The target is a GNAT family N-acetyltransferase from Hyellaceae.

Target sequence: MRIIKESNIKLIEYNSAEFQQACQLRYELFFAEHSLPWHIVQDESQADYFHAAILIKNSVVAYGQLVPQDNSVYQISQMVVKPGYQGQNLGSKILLCLIDRAKSAKAIALTLHARTTAVGFYQRFGFQTHGTEFLSATTGIPHITMNKSLSSSLL

Starting minibinder: SLIDLFDELMRRLGYKREERERMRRELYELYRDILENLNKEEARDFVQIVRNVFGEDLAEELERMIKNANEEEMKMLRAMYKFLLRELRKDI

Here is the predicted structure of the unmutated complex.
Amino acid sequence: MRIIKESNIKLIEYNSAEFQQACQLRYELFFAEHSLPWHIVQDESQADYFHAAILIKNSVVAYGQLVPQDNSVYQISQMVVKPGYQGQNLGSKILLCLIDRAKSAKAIALTLHARTTAVGFYQRFGFQTHGTEFLSATTGIPHITMNKSLSSSLL
Amino acid sequence: SLIDLFDELMRRLGYKREERERMRRELYELYRDILENLNKEEARDFVQIVRNVFGEDLAEELERMIKNANEEEMKMLRAMYKFLLRELRKDI
Repeated sequence: MRIIKESNIKLIEYNSAEFQQACQLRYELFFAEHSLPWHIVQDESQADYFHAAILIKNSVVAYGQLVPQDNSVYQISQMVVKPGYQGQNLGSKILLCLIDRAKSAKAIALTLHARTTAVGFYQRFGFQTHGTEFLSATTGIPHITMNKSLSSSLL
Repeated sequence: SLIDLFDELMRRLGYKREERERMRRELYELYRDILENLNKEEARDFVQIVRNVFGEDLAEELERMIKNANEEEMKMLRAMYKFLLRELRKDI
């Protein structure tokens, strides 16, 4: 298990070697067992997203993406930490990076679909549940929508 | 029709009628920006996703629609494919 300082987190480019590693990590962990095609992790629509990664010795060990939505809302998705690196706050560092990027993009809110087992994690960062549980069509795992307001109060 | 197939795919993802009405409008916005038809690789992948996630009957229906599609329908199919990829990436 490795403990990594803050300087290893960065935004990565869509067609970078780091993005390719992130695609492989996501595919192996989330999609390969469901026999889904590679386009699920890599298609050109993702060129317009923001991609955050943590690298250790040039290997991606954590990743998340920030996806523009309508009305100045952004979605966080595809959050992953490589097995063997969990429990070191790497997911927290990715999430904070994406939140900061959304603020820089003048987002008024963030949304995500959380596994119900991860609700407590996102709540620590100011996300609140919305609506009712639903099952992932791909994995069958229970999820719930969570939202975070980013708007400044001028009142 | 293609729109009926889209509506059924979104219903099976758990979206209610009002949500699906909004999603159909979003689909038309995406369609207006599509410049290229669904290519052969994308078509195979689209059918594979539908088969694996929703089952054989919808996959066979999609295959028939792709086989019989005119140019504008192929652009709509591509919009549907891109839409579905985005939706499936949300719930992991």

All structures and binding changes described here were computed, and none was checked by experiment.

The first candidate carried Asn52Lys on the binder's third helix, where asparagine had hydrogen-bonded to the backbone of the target's His34 and Ser35. It ranked higher and became the parent. Lysine lay against target Leu36, and binder Tyr81 gained packing on target His39. The long aliphatic stem of lysine probably suited this loop better than a short amide.

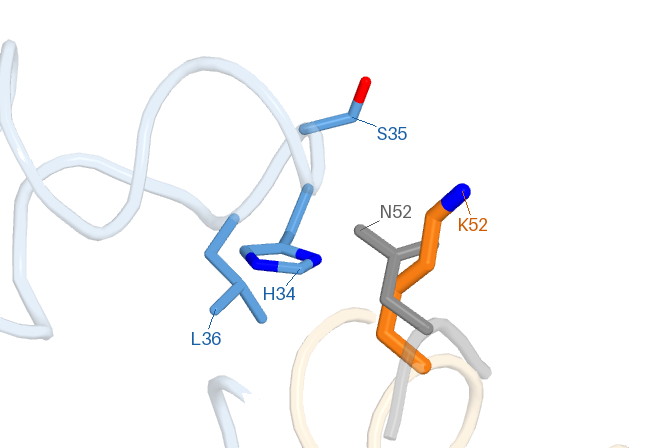
Asn52Lys beside His34, Ser35 and Leu36, with the old side chain gray, the new one orange and target residues blue. Here and below, any dashes link polar atoms that lie close in one sampled model; the description keeps to bonds found in a majority of the models.

Next came Arg89Ser/Ile92Val. Arg89 had bonded to the target's His39 and Ile40 backbone, paired with Asp43 and rested on Gln46 and Gln78, while the terminal Ile92 had touched Ile76, Ser77, Met79 and His113. Predicted binding was much weaker. Serine bonded only to target Gln78, and valine shifted toward Phe30 and Phe31. Losing arginine's network was the likely cost, though valine may have contributed.

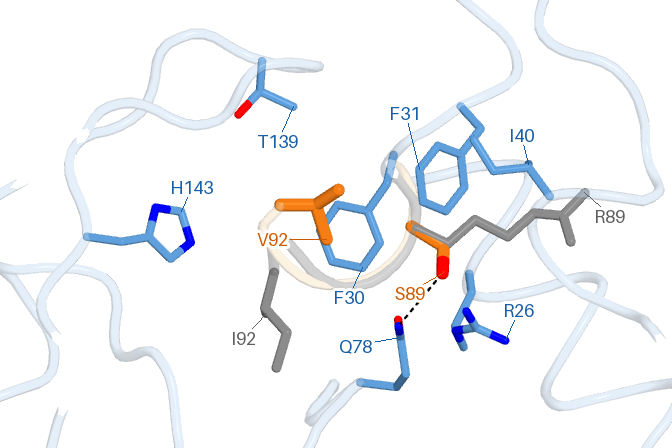
Arg89Ser/Ile92Val near target Phe30, Phe31, Ile40 and Gln78, with the old binder overlaid on the new pose.

In Ile49Val/Asp91Glu, the isoleucine had sat on target Pro37, and the aspartate had hydrogen-bonded to His113 and Ser136 and touched His143. This candidate ranked lower. Valine kept the proline contact, but glutamate left both histidines for target Ser136 and Ala137, suggesting that the longer acid overreached.

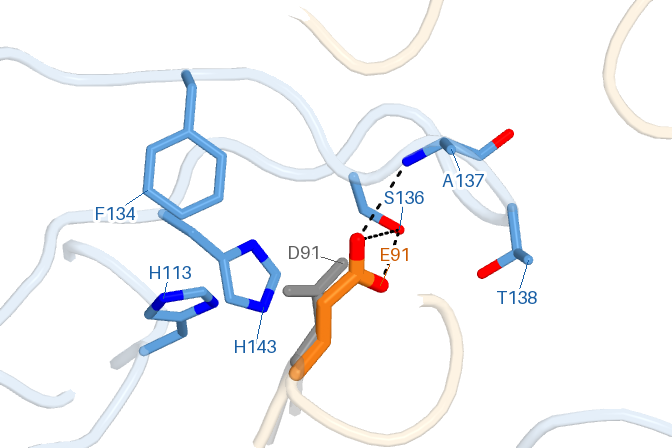
Asp91Glu among target His113, Ser136, Ala137 and His143.

Lys40Pro/Lys82Leu/Ile92Phe changed a lysine with no stable target contact, a lysine salt-bridged to the target's Asp43 and Glu44, and the terminal isoleucine. Together they were predicted to be deleterious. Phenylalanine reached target Phe30 and Phe31, proline stayed out of contact, and leucine merely leaned on Asp43. The lost charge or a proline in the third helix could have been responsible.

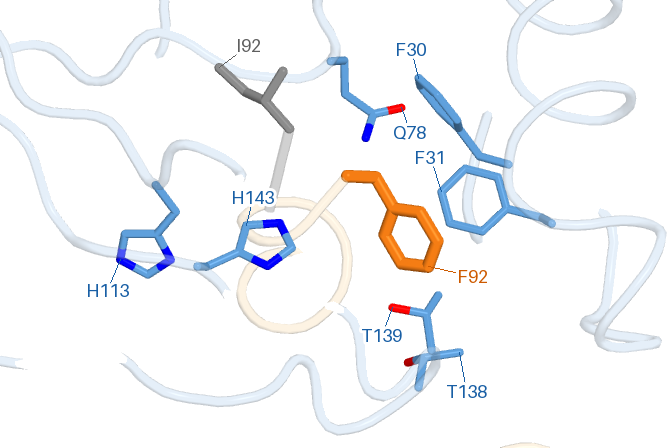
Ile92Phe near target Phe30, Phe31 and Gln78.

Ile49Leu/Leu85Ile/Lys90Arg replaced the isoleucine on target Pro37, a leucine lying across His39, Ile40 and Asp43, and a lysine resting on Gln75 and His113. Predicted binding weakened. Leucine still met Pro37 and arginine added hydrogen bonds to lysine's partners, but Ile85 no longer reached Asp43. The binder's third helix also lost contacts with target Pro37 and His39, so these conservative swaps may have disturbed its seating.

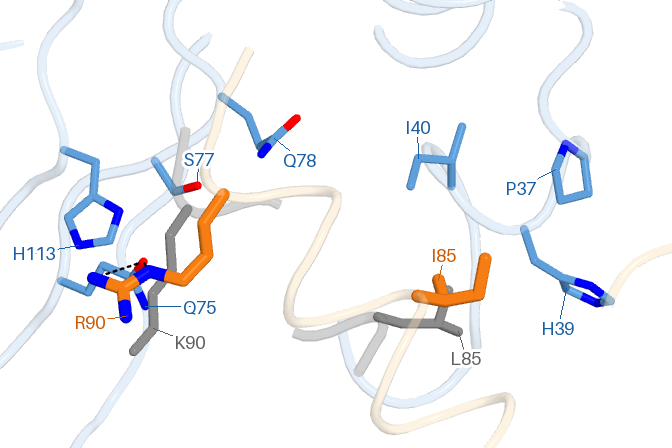
Leu85Ile and Lys90Arg with target His39, Ile40, Gln75 and His113.

Lys82Leu was then tried alone, replacing the partner of the target's Asp43 and Glu44. It ranked below the parent. Leucine found no lasting contact, consistent with this acidic patch preferring a positive neighbor to a hydrophobic one.

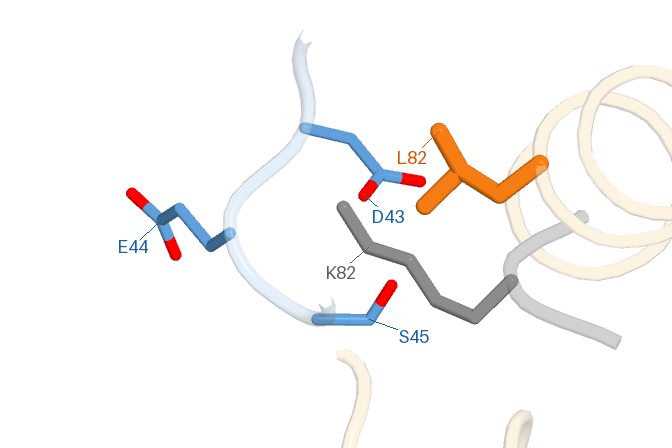
Lys82Leu beside target Asp43, Glu44 and Ser45.

Asp45Gln/Leu88Phe altered an aspartate that touched target Pro37 and hydrogen-bonded to His39, and a leucine against Ile40 and Thr138. The pair was predicted to be deleterious. Glutamine bonded to the backbone of His39, and phenylalanine kept leucine's partners. Binder Glu41 lost target His39 and Leu85 lost Ile40, perhaps because the larger side chains displaced their neighbors.

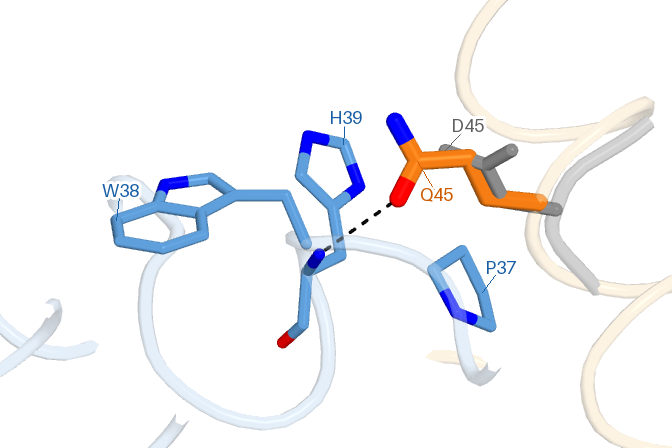
Asp45Gln beside target Pro37, Trp38 and His39.

In Glu42Lys/Leu85Ile, the glutamate had sat near the like charge of target Glu44, and the leucine had spanned His39, Ile40 and Asp43. The candidate ranked lower. Lys42 did form a salt bridge to Glu44, but Ile85 again missed Asp43, and binder Lys82 lost its bridge to that residue. The new ion pair apparently did not repay these losses.

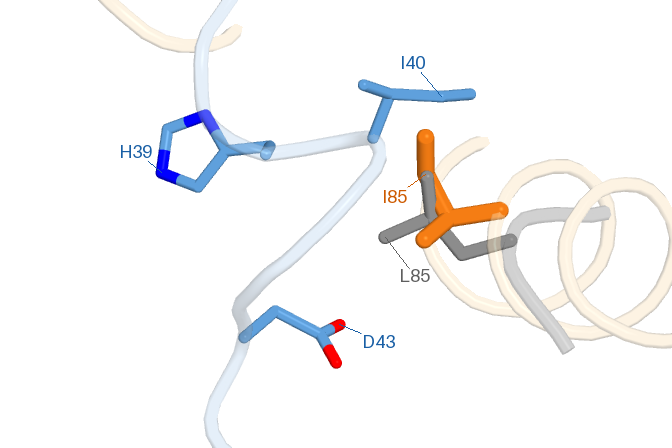
Leu85Ile against target His39, Ile40 and Asp43.

Asp45Lys reversed the charge of the binder residue facing target Pro37 and His39. Predicted binding fell sharply. The complex could not be modelled with confidence, leaving no reliable contacts to read, but a long, positive side chain may have fitted poorly against this loop.

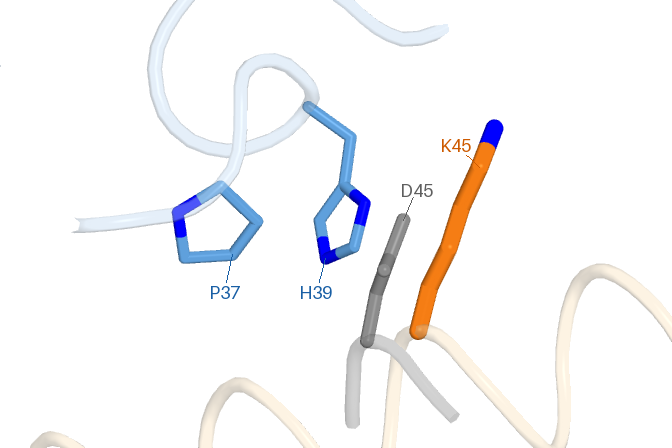
Asp45Lys with target Pro37 and His39.

Tyr81Phe/Ile92Phe changed a tyrosine that both touched and hydrogen-bonded to target His39, along with the isoleucine on Ile76, Ser77 and Met79. Predicted binding was stronger, and both mutations entered the parent. Phe81 still lay on His39, while Phe92 settled among the target's Phe30, Phe31, Thr138 and Thr139 and made a backbone hydrogen bond with Gln78. Aromatic packing plausibly helped, which would put the earlier Phe92 candidate's loss on its other mutations, but neither phenylalanine was tested alone.

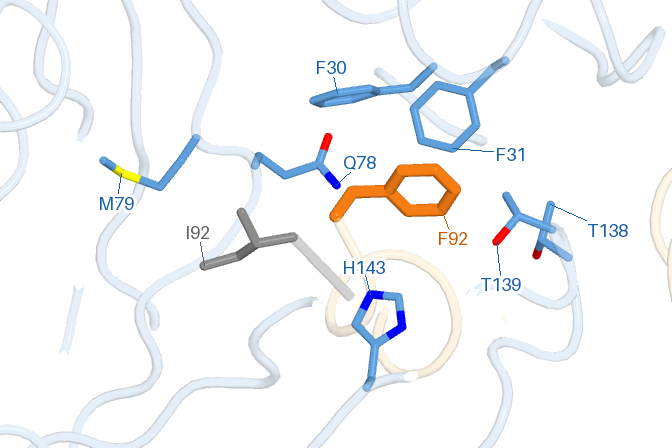
Ile92Phe among target Phe30, Phe31, Gln78, Thr138 and Thr139.

Gln48Leu/Arg89Trp replaced a glutamine that bonded to the target's Ser35 backbone and touched Pro37, plus the arginine paired with Asp43. It ranked far lower. No trustworthy binding geometry emerged. Presumably these hydrophobic side chains could not substitute for the polar bonds they removed.

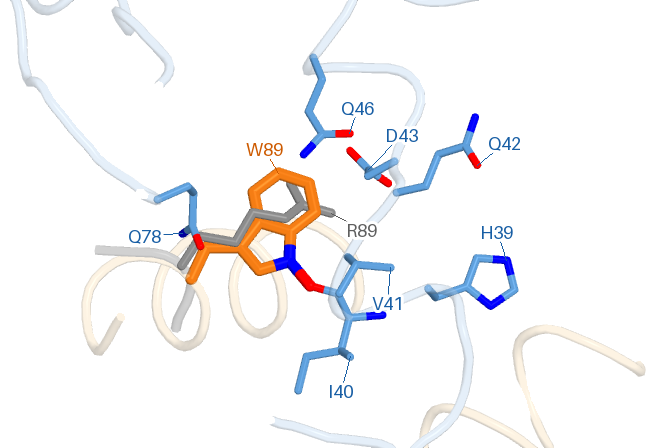
Arg89Trp near target His39, Ile40, Asp43, Gln46 and Gln78.

Glu42Arg/Lys90Arg revisited the glutamate near target Glu44 and the lysine on Gln75 and His113. The combination was predicted to be strongly deleterious. Arg42 paired with Glu44 and Arg90 hydrogen-bonded to Gln75 and His113, while binder Lys82 lost its bridge to target Asp43. These contacts did not explain so large a drop.

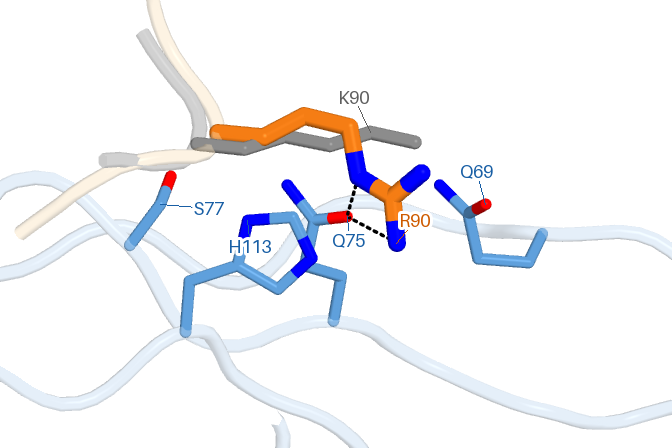
Lys90Arg near target Gln75, Ser77 and His113.

Arg89Gln changed only the arginine linking the target's His39, Ile40, Asp43, Gln46 and Gln78. Predicted binding was far weaker. Glutamine kept hydrogen bonds with Ile40 and Gln78, but the salt bridge and packing disappeared, as did the bridge from binder Lys82 to target Asp43. In line with the serine and tryptophan candidates, the site seemed to need arginine's reach, charge and hydrogen-bond donors.

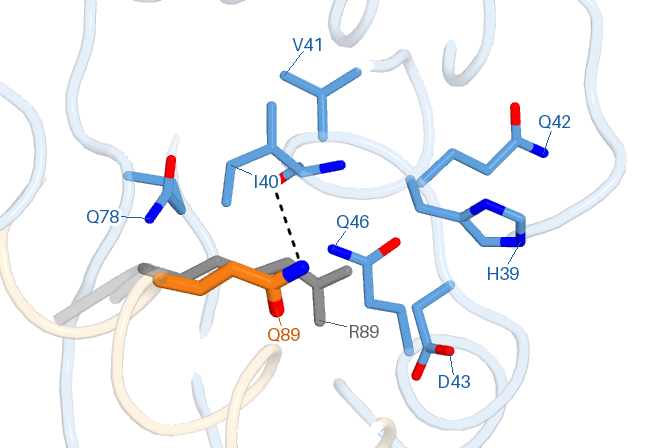
Arg89Gln near target Ile40, Asp43, Gln46 and Gln78.

Asp45Glu/Arg78Gln lengthened the acid on target Pro37 and His39 and replaced an arginine salt-bridged to Glu44. This candidate ranked far below the parent. Glutamate kept aspartate's contacts, but the new glutamine had no persistent partner, and binder Glu41 and Phe81 both came off target His39. Crowding at the histidine and the missing positive charge may both have mattered.

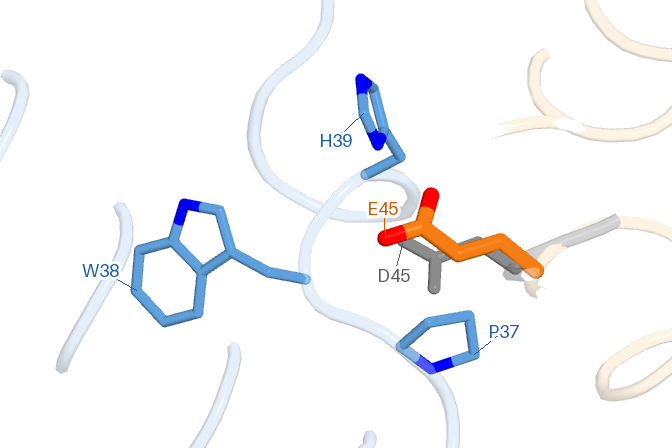
Asp45Glu beside target Pro37, Trp38 and His39.

Lys90Thr shortened the side chain lying on the target's Gln75 and His113. It was predicted to be highly deleterious. Threonine only grazed the target, binder Asp91 lost its hydrogen bond to His113, and Phe92 lost its backbone bond to target Gln78. Lysine's long stem probably helped to position the binder's whole tail.

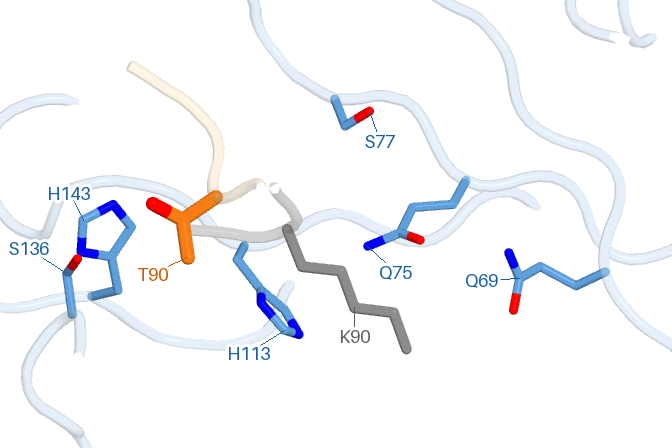
Lys90Thr near target Gln75, His113 and His143.

Leu85Phe enlarged the residue spanning target His39, Ile40 and Asp43. The candidate ranked much lower. The ring touched Pro37 instead of Asp43, and despite new contacts from the third helix, binder Leu88 lost target Ile40 and Lys82 lost Asp43. Together with the isoleucine candidates, this suggested a site fitted to leucine's shape.

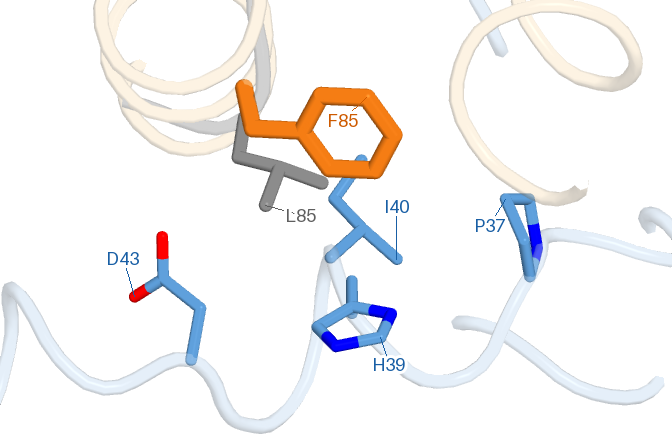
Leu85Phe against target Pro37, His39, Ile40 and Asp43.

Met23Leu/Asp45Ser/Arg78Lys changed a methionine outside the interface, the aspartate on target Pro37 and His39, and the arginine paired with Glu44. The set was predicted to be beneficial, and all three were carried forward. Leucine made no stable target contact, serine preserved the packing and the His39 hydrogen bond, and lysine preserved the salt bridge. Binder Glu42 gained contact with His39, although Lys82 lost its bridge to target Asp43. A small polar residue may have fitted the loop more comfortably, but no single mutation could be credited.

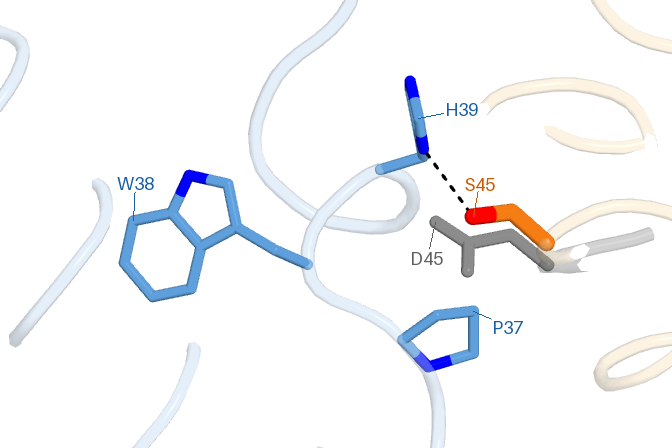
Asp45Ser beside target Pro37, Trp38 and His39.

Met65Phe altered a residue on the binder's fourth helix that had no regular contact with the target. It was predicted to be neutral and was not kept. Phenylalanine also stayed clear of the target, which probably explained the lack of effect.

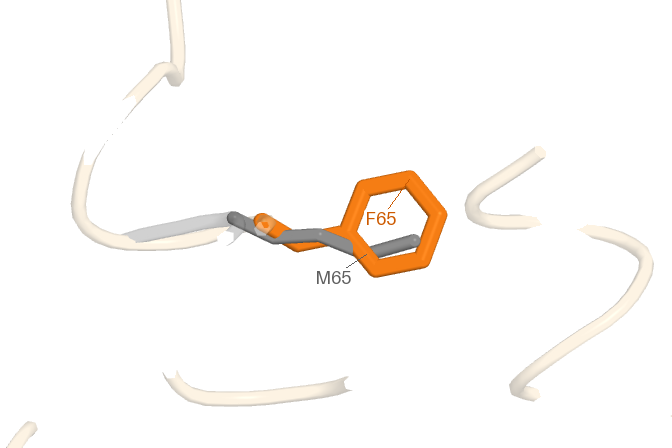
Met65Phe, with no target residue near enough to draw.

The best design therefore carried Met23Leu/Asp45Ser/Asn52Lys/Arg78Lys/Tyr81Phe/Ile92Phe. It ranked far higher than the starting minibinder, and its interface was predicted with confidence.

Final sequence: SLIDLFDELMRRLGYKREERERLRRELYELYRDILENLNKEEARSFVQIVRKVFGEDLAEELERMIKNANEEEMKMLKAMFKFLLRELRKDF

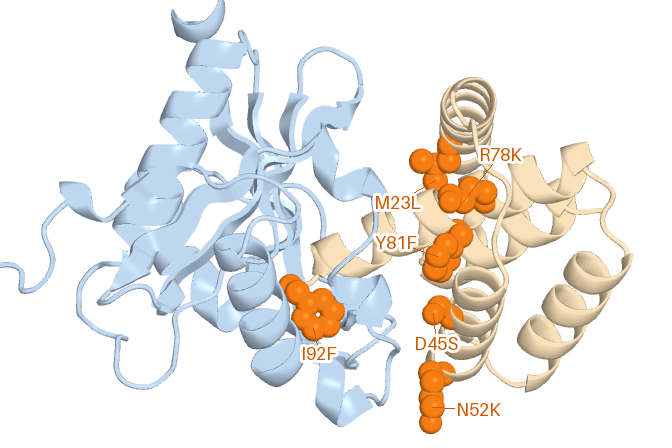
The final complex, with the target pale blue, the binder pale orange and the side chains that differ from the start as orange spheres.

For this target, the predictions favored a binder whose fifth helix and tail carried Leu85 across the target's His39 and Ile40, Arg89 reaching Asp43 and the nearby backbone, and Lys90 along Gln75 and His113. Single replacements at each of these positions were very costly. The predictions also favored positive side chains at binder positions 78 and 82, near the target's acidic Asp43 and Glu44, and lysine at 52 against Leu36. With less certainty, since these positions were changed alongside others, they favored a short polar residue at 45 against target Pro37 and His39, a short acid at 91 beside His113, and phenylalanines at 81 on His39 and at 92 against Phe30 and Phe31.

The changes to avoid, on these predictions, were long side chains at binder position 45, a bulkier or beta-branched residue at 85, loss of charge at 82 or 89, and a short residue at 90. Candidates that added a salt bridge from position 42 or hydrogen bonds from Arg90 all ranked lower, so an extra polar contact was not in itself a sign of stronger predicted binding.